The target is the minor capsid protein from Roseobacteraceae.

Target sequence: MGMTETATRLIERFGQDAILRKQPAPRTDPDDPPAGPAVDYPVTVAVTDYTVEERANALISDSALRVFITEGVVPSTADKLVIGGVAYLINRVGTLGPDGVVICYELRVQI

Starting binder sequence: SNYKGLSIEEAAKVAMKAFKKGDKEIDLEIINDYFLMNIVMAAVKQGDPDAPAFADWAESVRDEQ

Folding the sequences together gives this model.
């Protein structure tokens, strides 16, 4: 069983449904039409935590959560993650993937 | 060892070393949902080829509790 399949299985087993609310890129030309509305993508996420040591060492806010999201739609810090109707800011996106193969994404999220 | 005081990255290395040795005394803290997820994902991030087998084993221990 491969790394991506293992990560996906665990996220699905211990996680929950969520929405990745992607923000369209802002226009760079003022003559272009305004960016369209946010687009919602159904995703599966596993919400976990940071240790006390991790929070101290990386100066992670007490309110921040570690979230794993299955590979697929690429998250960015411009997006929101909606879990249980609550929209979280995405402060950091980490890609887990040796040799350029994406296994999953690790997000730091905050209300 | 109960992984007290270790970062998740350090704890994953300790857990994977014990798993590769066949040590069934891997701390019950691994079966906690948060800890299991974080340990397995750290091993995946480190590129350990045994991370899938470790995940299978850890899930089986979790299911027995």
């Amino acid at each position: 069983m491969g790394m991506t399949e293992t990560a996906t299985r665990l996220i699905e087993r211990f996680g929950q449904d969520a929405i990745l609310r992607k923000q369209p890129a802002p226009r760079t030309d003022p003559d272009d039409p305004p960016a369209g509305p946010a687009v919602d993508y159904p995703v599966t996420v596993a919400v976990t935590d940071y240790t006390v040591e991790e929070r101290a060492n990386a100066l992670i806010s007490d309110s921040a959560l570690r979230v794993f999201i299955t590979e697929g739609v690429v998250p960015s810090t411009a997006d929101k993650l909606v879990i249980g109707g609550v929209a979280y800011l995405i402060n950091r996106v980490g890609t887990l993937g040796p040799d350029g193969v994406v296994i999953c994404y690790e997000l730091r999220v905050q209300i | 060892s109960n992984y007290k005081g270790l970062s998740i990255e350090e704890a994953a290395k300790v857990a994977m070393k014990a798993f590769k040795k066949g040590d069934k005394e891997i701390d019950l803290e691994i079966i906690n949902d948060y800890f299991l997820m974080n340990i397995v994902m750290a091993a995946v991030k480190q590129g350990d080829p045994d991370a899938p087998a470790f995940a299978d084993w850890a899930e089986s221990v979790r299911d027995e509790q």

All structures and binding effects described here come from computation, and none has been measured.

## Candidate 1: P52Y

With P52Y in place, the binder is predicted to engage the target worse than the parent sequence, meaning the best design so far, which here is the starting binder. P52 sits in helix 4 and rests against target M3. The much larger tyrosine lies against target R9 and L10 instead, while binder V44 also loses M3 and binder M37 loses target T48. The ring probably needs more room than this spot offers and disturbs the packing nearby. P52 stays.

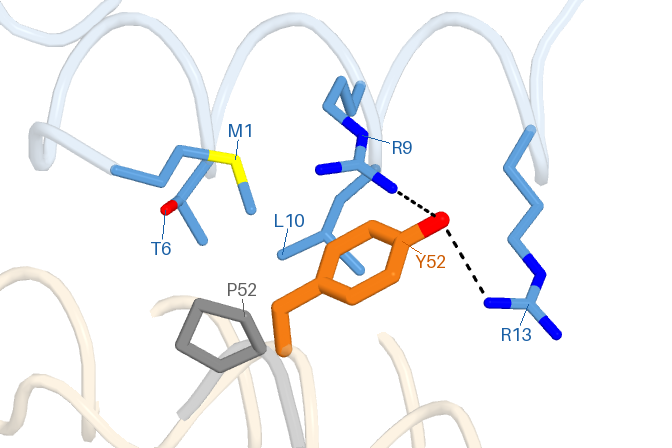
P52Y near target M1, T6, R9, L10 and R13, with the old binder laid onto the new pose, the old side chain in gray, the new one in orange and target residues in blue. Each close-up shows one of several predicted models, with close polar atoms joined by dashes; the text goes by what most predictions agree on, which may be fewer bonds.

## Candidate 2: M37L

Consider M37L: predicted affinity is about the same as for the parent sequence. M37, in helix 3, reaches target L10, F14, T48 and F68, a mostly nonpolar patch. The shorter, branched leucine keeps L10 and F68, and binder R62 picks up a contact with target F14. Covering L10 and F68 with a hydrophobic side chain may be most of what this position has to do. With no clear gain, M37 is kept.

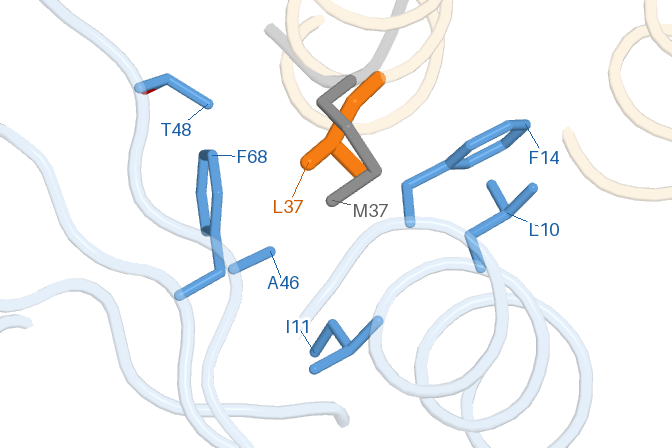
M37L among target L10, I11, F14, A46, T48 and F68.

## Candidate 3: M41A

M41A, set against the parent sequence, comes out far worse in predicted binding. M41 extends from helix 3 into a hydrophobic patch formed by target A7, I11, F68 and C104. With alanine there, the binder cannot be placed reliably on the target, so there are no new contacts to interpret. A reasonable inference is that this sequence depends on the long methionine side chain as an anchor. The edit is dropped.

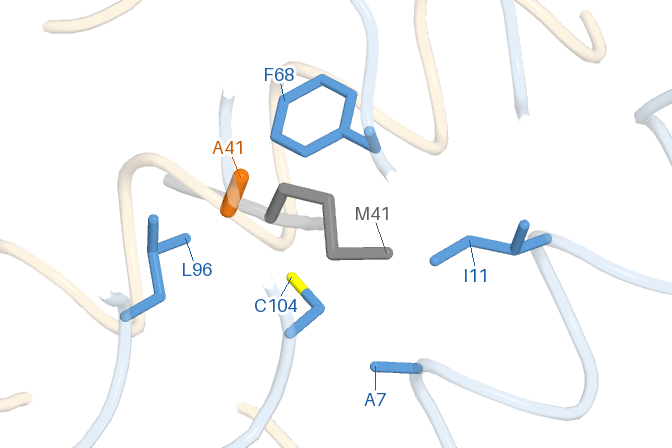
M41A with target A7, I11, F68, L96 and C104.

## Candidate 4: N38G

With N38G in place, predicted binding falls far below that of the parent sequence. N38, in helix 3, hydrogen bonds to target T48, R66 and the backbone of D49, and also leans against R66. Glycine has no side chain to do any of this, and the modelled complex becomes too uncertain to read. Both the missing polar group and glycine's tendency to loosen a helix could contribute. The parent sequence is unchanged.

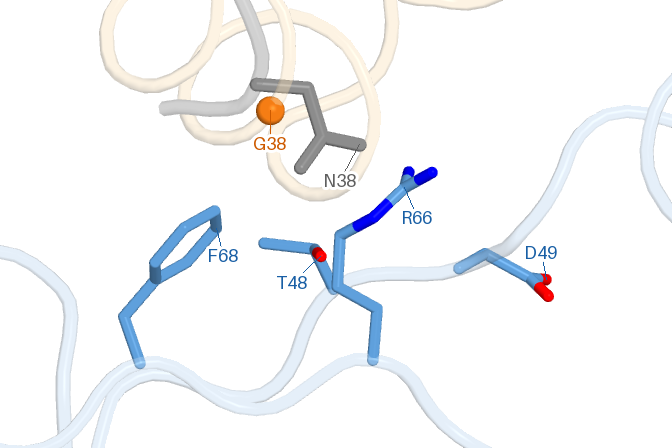
N38G beside target T48, D49, R66 and F68.

## Candidate 5: D63W

The D63W binder is expected to engage the target less well than the parent sequence. D63, near the end of helix 4, forms a salt bridge with target R13. Tryptophan trades it for packing against target L10 and F14 and a backbone hydrogen bond with R13. The added nonpolar contact apparently does not repay the loss of the charge pair, and D63 is retained.

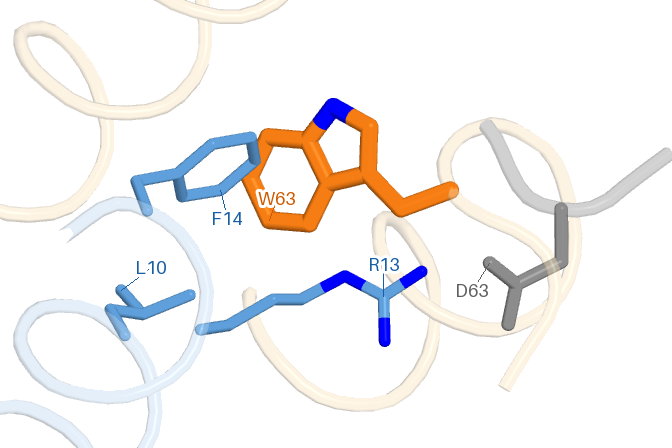
D63W with target L10, R13 and F14.

## Candidate 6: V40Y

Take V40Y: relative to the parent sequence, predicted affinity is raised by a large margin. V40, in helix 3, touches only target L10. Tyrosine lies along T6, A7 and L10 on the target's N-terminal helix and hydrogen bonds to the backbone of target M3. It probably suits the site because its ring covers helix surface that valine cannot reach, while its hydroxyl finds a polar partner.

Elsewhere, binder L36 gains target L10 and binder M41 gains target L96. Binder M37 loses target T48, and binder R62 ends up near the similarly charged target R13. The V40Y design becomes the parent sequence.

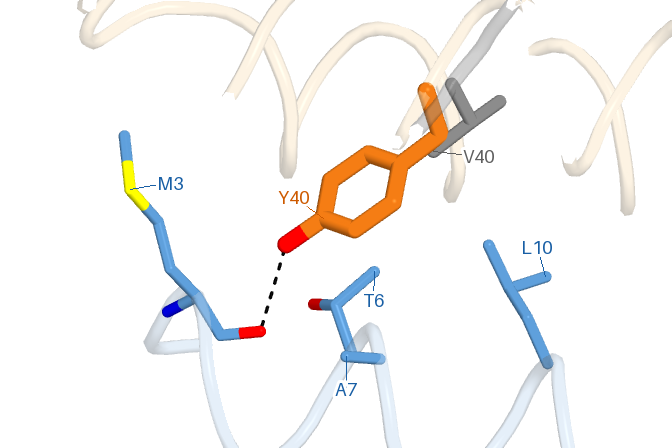
V40Y alongside target M3, T6, A7 and L10.

## Candidate 7: P52D

For P52D versus the parent sequence, the prediction is weaker binding. Aspartate keeps proline's contact with target M3 and adds packing and a hydrogen bond with target T6, and binder I8 gains target E54. However, binder L36 loses target L10 and binder V44 loses target I103. As with tyrosine at this position, new local contacts come with losses along helix 3, which suggests that proline helps set how the binder's helices sit on the target. P52 is kept.

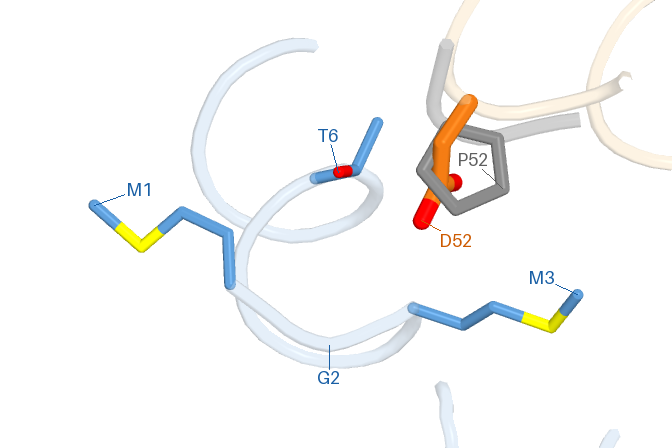
P52D near target M1, G2, M3 and T6.

## Candidate 8: K45R

With K45R in place, computed binding drops sharply from the level of the parent sequence. K45, in helix 3, lays its aliphatic stem against target L96 and forms a salt bridge with target E106. Arginine holds no consistent contact, and the binder shifts on the target, separating binder I8 from target T51 and binder L36 from target L10. The charge is the same, so the longer side chain and its broad head group may be the difficulty. K45 stays.

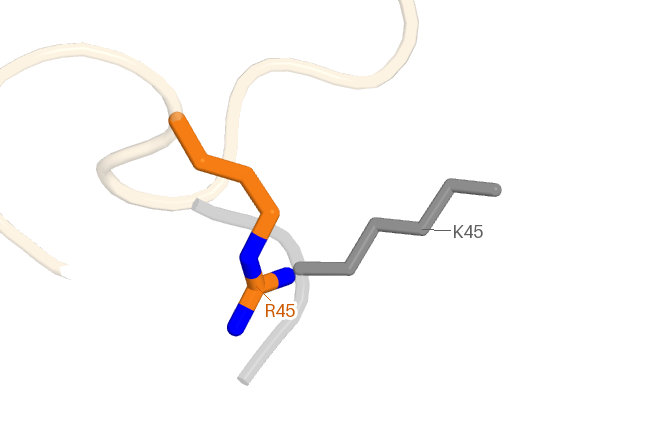
K45R with the old binder laid onto the new pose and no target residue near enough to draw.

## Candidate 9: K45R and P52D

With K45R and P52D together, the target is predicted to be engaged worse than by the parent sequence. This time R45 keeps lysine's contacts with target L96 and E106, but it also comes close to the positive charge of target R66. D52 packs against target M3 and T6 and hydrogen bonds to T6 and the M3 backbone. Binder L36 again loses target L10.

The penalty is smaller than for K45R alone, so the effects do not simply add. Repulsion and lost packing may both contribute, and neither edit is carried forward.

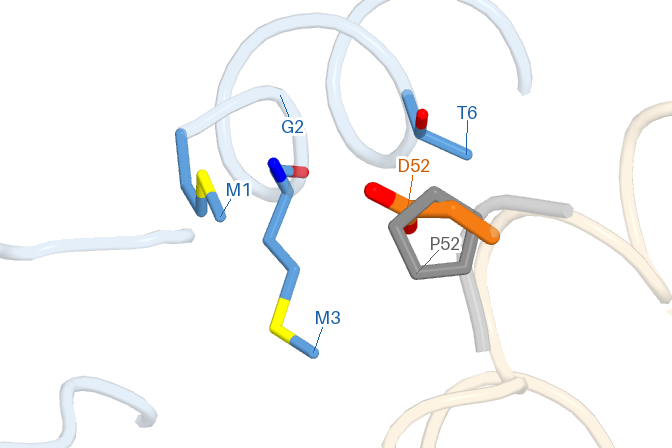
The P52D edit of this pair, with target M1, G2, M3 and T6.

## Candidate 10: V44D

Consider V44D: modelled affinity is far lower than for the parent sequence. V44, in helix 3, sits among target M3, P98 and I103, all nonpolar. Aspartate still touches M3 and I103 but not P98, and binder L36 loses target L10. The likely cost is pulling a carboxylate out of water and into a greasy site with no compensating charge. V44 is retained.

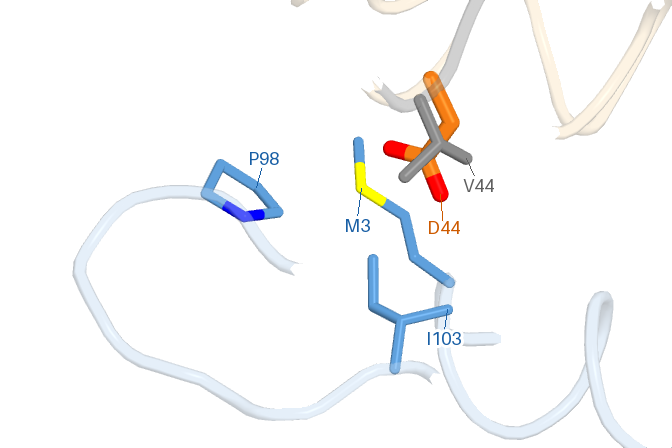
V44D among target M3, P98 and I103.

## Candidate 11: E59D

E59D, compared with the parent sequence, gives worse predicted binding. E59, in helix 4, forms salt bridges with target R9 and R13 and lies against target L10 and R13. Aspartate preserves the salt bridges but, being a methylene shorter, no longer reaches L10. Binder V44 also loses target I103. Length seems to matter here along with charge, so E59 stays.

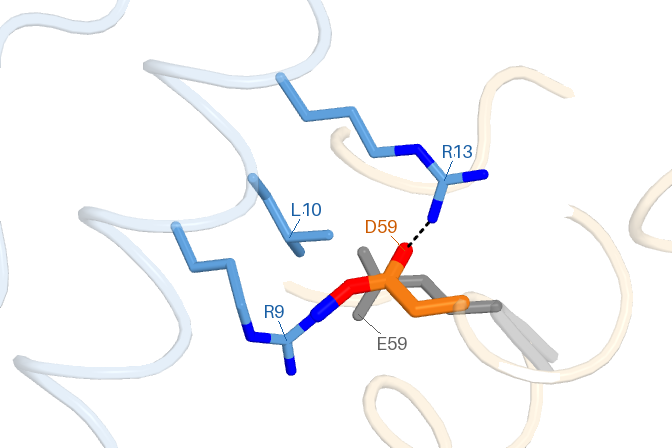
E59D with target R9, L10 and R13.

## Candidate 12: D48F

With D48F in place, predicted binding stays about level with the parent sequence. Binder D48 lies in the loop between helices 3 and 4 and only grazes target M3, and phenylalanine does no more. Binder I8 loses target T51 and binder V44 loses target I103, without evident cost. The position is probably too peripheral for an aromatic ring to help, and the edit is not adopted.

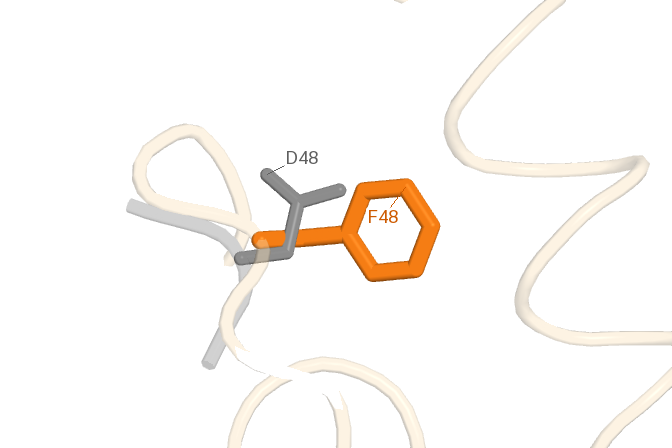
D48F, with no target residue close enough to be shown.

## Candidate 13: L36K

Carrying L36K, the binder is predicted to engage the target far worse than the parent sequence. L36, at the start of helix 3, rests on target L10 and F14. Lysine loses L10 and merely brushes F14. This face of the target helix is hydrophobic, and a flexible side chain with a charged tip presumably covers it poorly. L36 is kept.

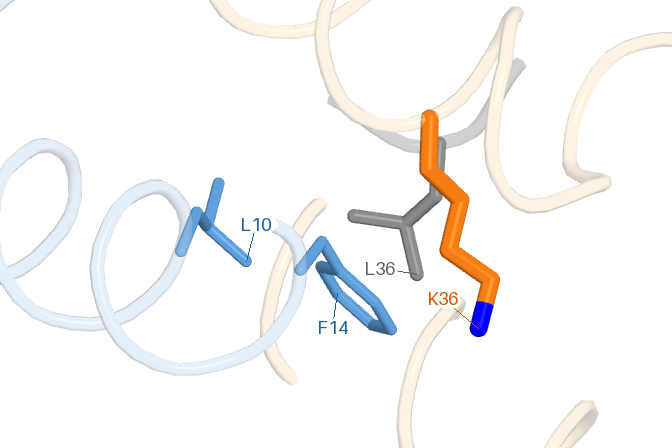
L36K next to target L10 and F14.

## Candidate 14: D63A

Take D63A: relative to the parent sequence, expected affinity is lowered. Alanine gives up the salt bridge to target R13 and makes no lasting contact of its own. Binder N38 gains a hydrogen bond to target R66, while binder L36 loses target L10. Both a bulky and a small neutral replacement have now fared worse at position 63, which points to the negative charge as the useful feature. D63 stays.

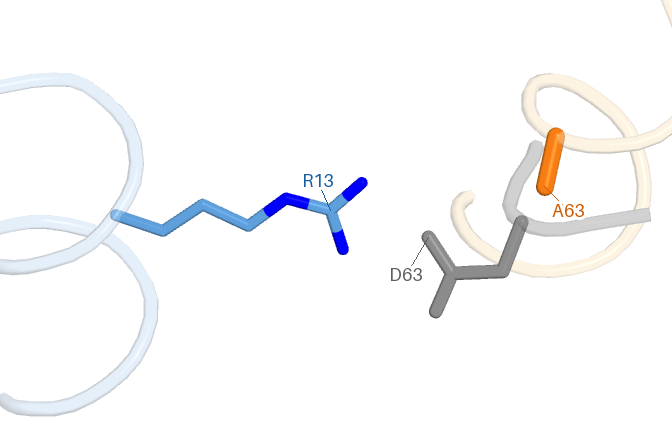
D63A with target R13.

## Candidate 15: M41A with Y40 present

M41A, set against the current parent sequence, comes out better in predicted binding. M41 contacts target A7, I11, F68, L96 and C104, whereas alanine keeps only F68. Its neighbors take up part of the vacated surface: binder M37 gains target A7 while losing A46, and binder V44 gains target L96 while losing I103. Binder A55 also meets target L10, and binder R62 no longer has its charge close to target R13.

The same edit is far worse in candidate 3, and the only sequence difference between these candidates is V40Y. Plausibly, once Y40 anchors the binder, the methionine is dispensable and a small residue lets the surrounding side chains settle more comfortably. An edit's effect can reverse when its neighbor changes. M41A joins V40Y in the parent sequence.

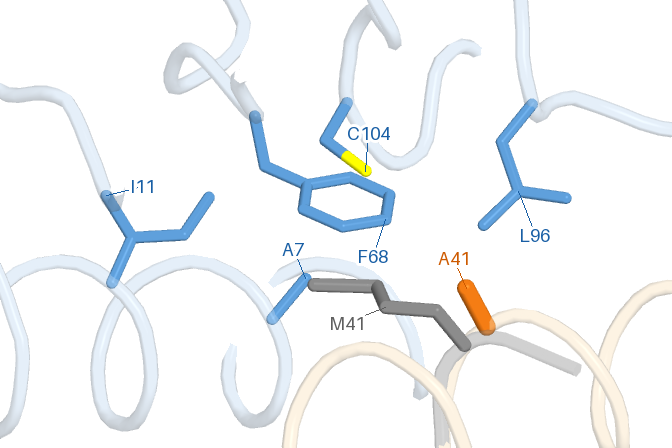
M41A in the Y40 binder, with target A7, I11, F68, L96 and C104.

## Candidate 16: N38E and R62L

With N38E and R62L in place, predicted binding rises above that of the parent sequence. In helix 3, E38 keeps asparagine's hydrogen bond and packing with target T48, and adds contact with target F68 and a salt bridge to target R66. In helix 4, L62 keeps arginine's contact with target F14 and also lies against target R13. Binder F35 gains target F14, while binder I8, M37 and A55 lose target T51, A7 and L10, respectively.

Each edit makes chemical sense, since one places an acid by a target arginine and the other removes a positive charge from near another. Neither is tried alone, so the credit cannot be divided. Both are carried forward.

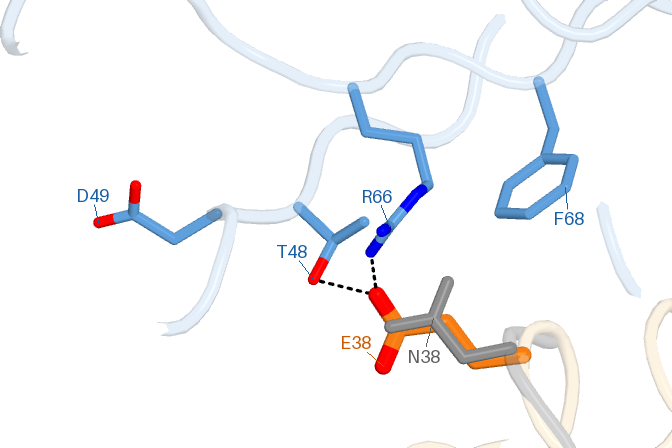
The N38E edit of this pair, with target T48, D49, R66 and F68.

## The resulting design

The best design overall is candidate 16, which carries N38E, V40Y, M41A and R62L. It is predicted to bind far better than the starting binder, and its interface is modelled with confidence.

Final binder sequence: SNYKGLSIEEAAKVAMKAFKKGDKEIDLEIINDYFLMEIYAAAVKQGDPDAPAFADWAESVLDEQ

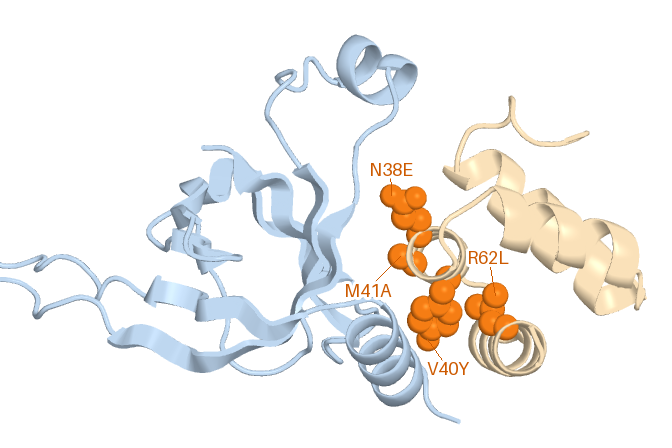
The whole final complex, with the target in pale blue, the binder in pale orange and the side chains that differ from the start as orange spheres.

## What this target wants from a binder

The predictions favor a hydrophobic face on binder helix 3, laid across the target's N-terminal helix and adjoining strands. L36 covers target L10 and F14, methionine or leucine at 37 covers target L10 and F68, and V44 meets target M3 and L96. Tyrosine at 40 gives the largest predicted gain of any single edit, combining ring packing with a hydrogen bond to the target backbone. Alanine is preferred at 41 when Y40 is present, but with V40 the methionine is strongly favored.

Around that core, the predictions favor complementary charges with the right reach. On helix 4, D56, E59 and D63 pair with target R9 and R13, and glutamate does better than aspartate at 59. Binder K45 pairs with target E106. Binder E38, facing target R66, and L62, against target R13 and F14, are supported only as a combination.

The edits to avoid, by these predictions, are those that put charge into the nonpolar contacts at 36 or 44, place glycine at 38, remove the acid at 63, or replace P52 with tyrosine or aspartate. Keeping the charge is no guarantee either, since both K45R and E59D are expected to weaken binding.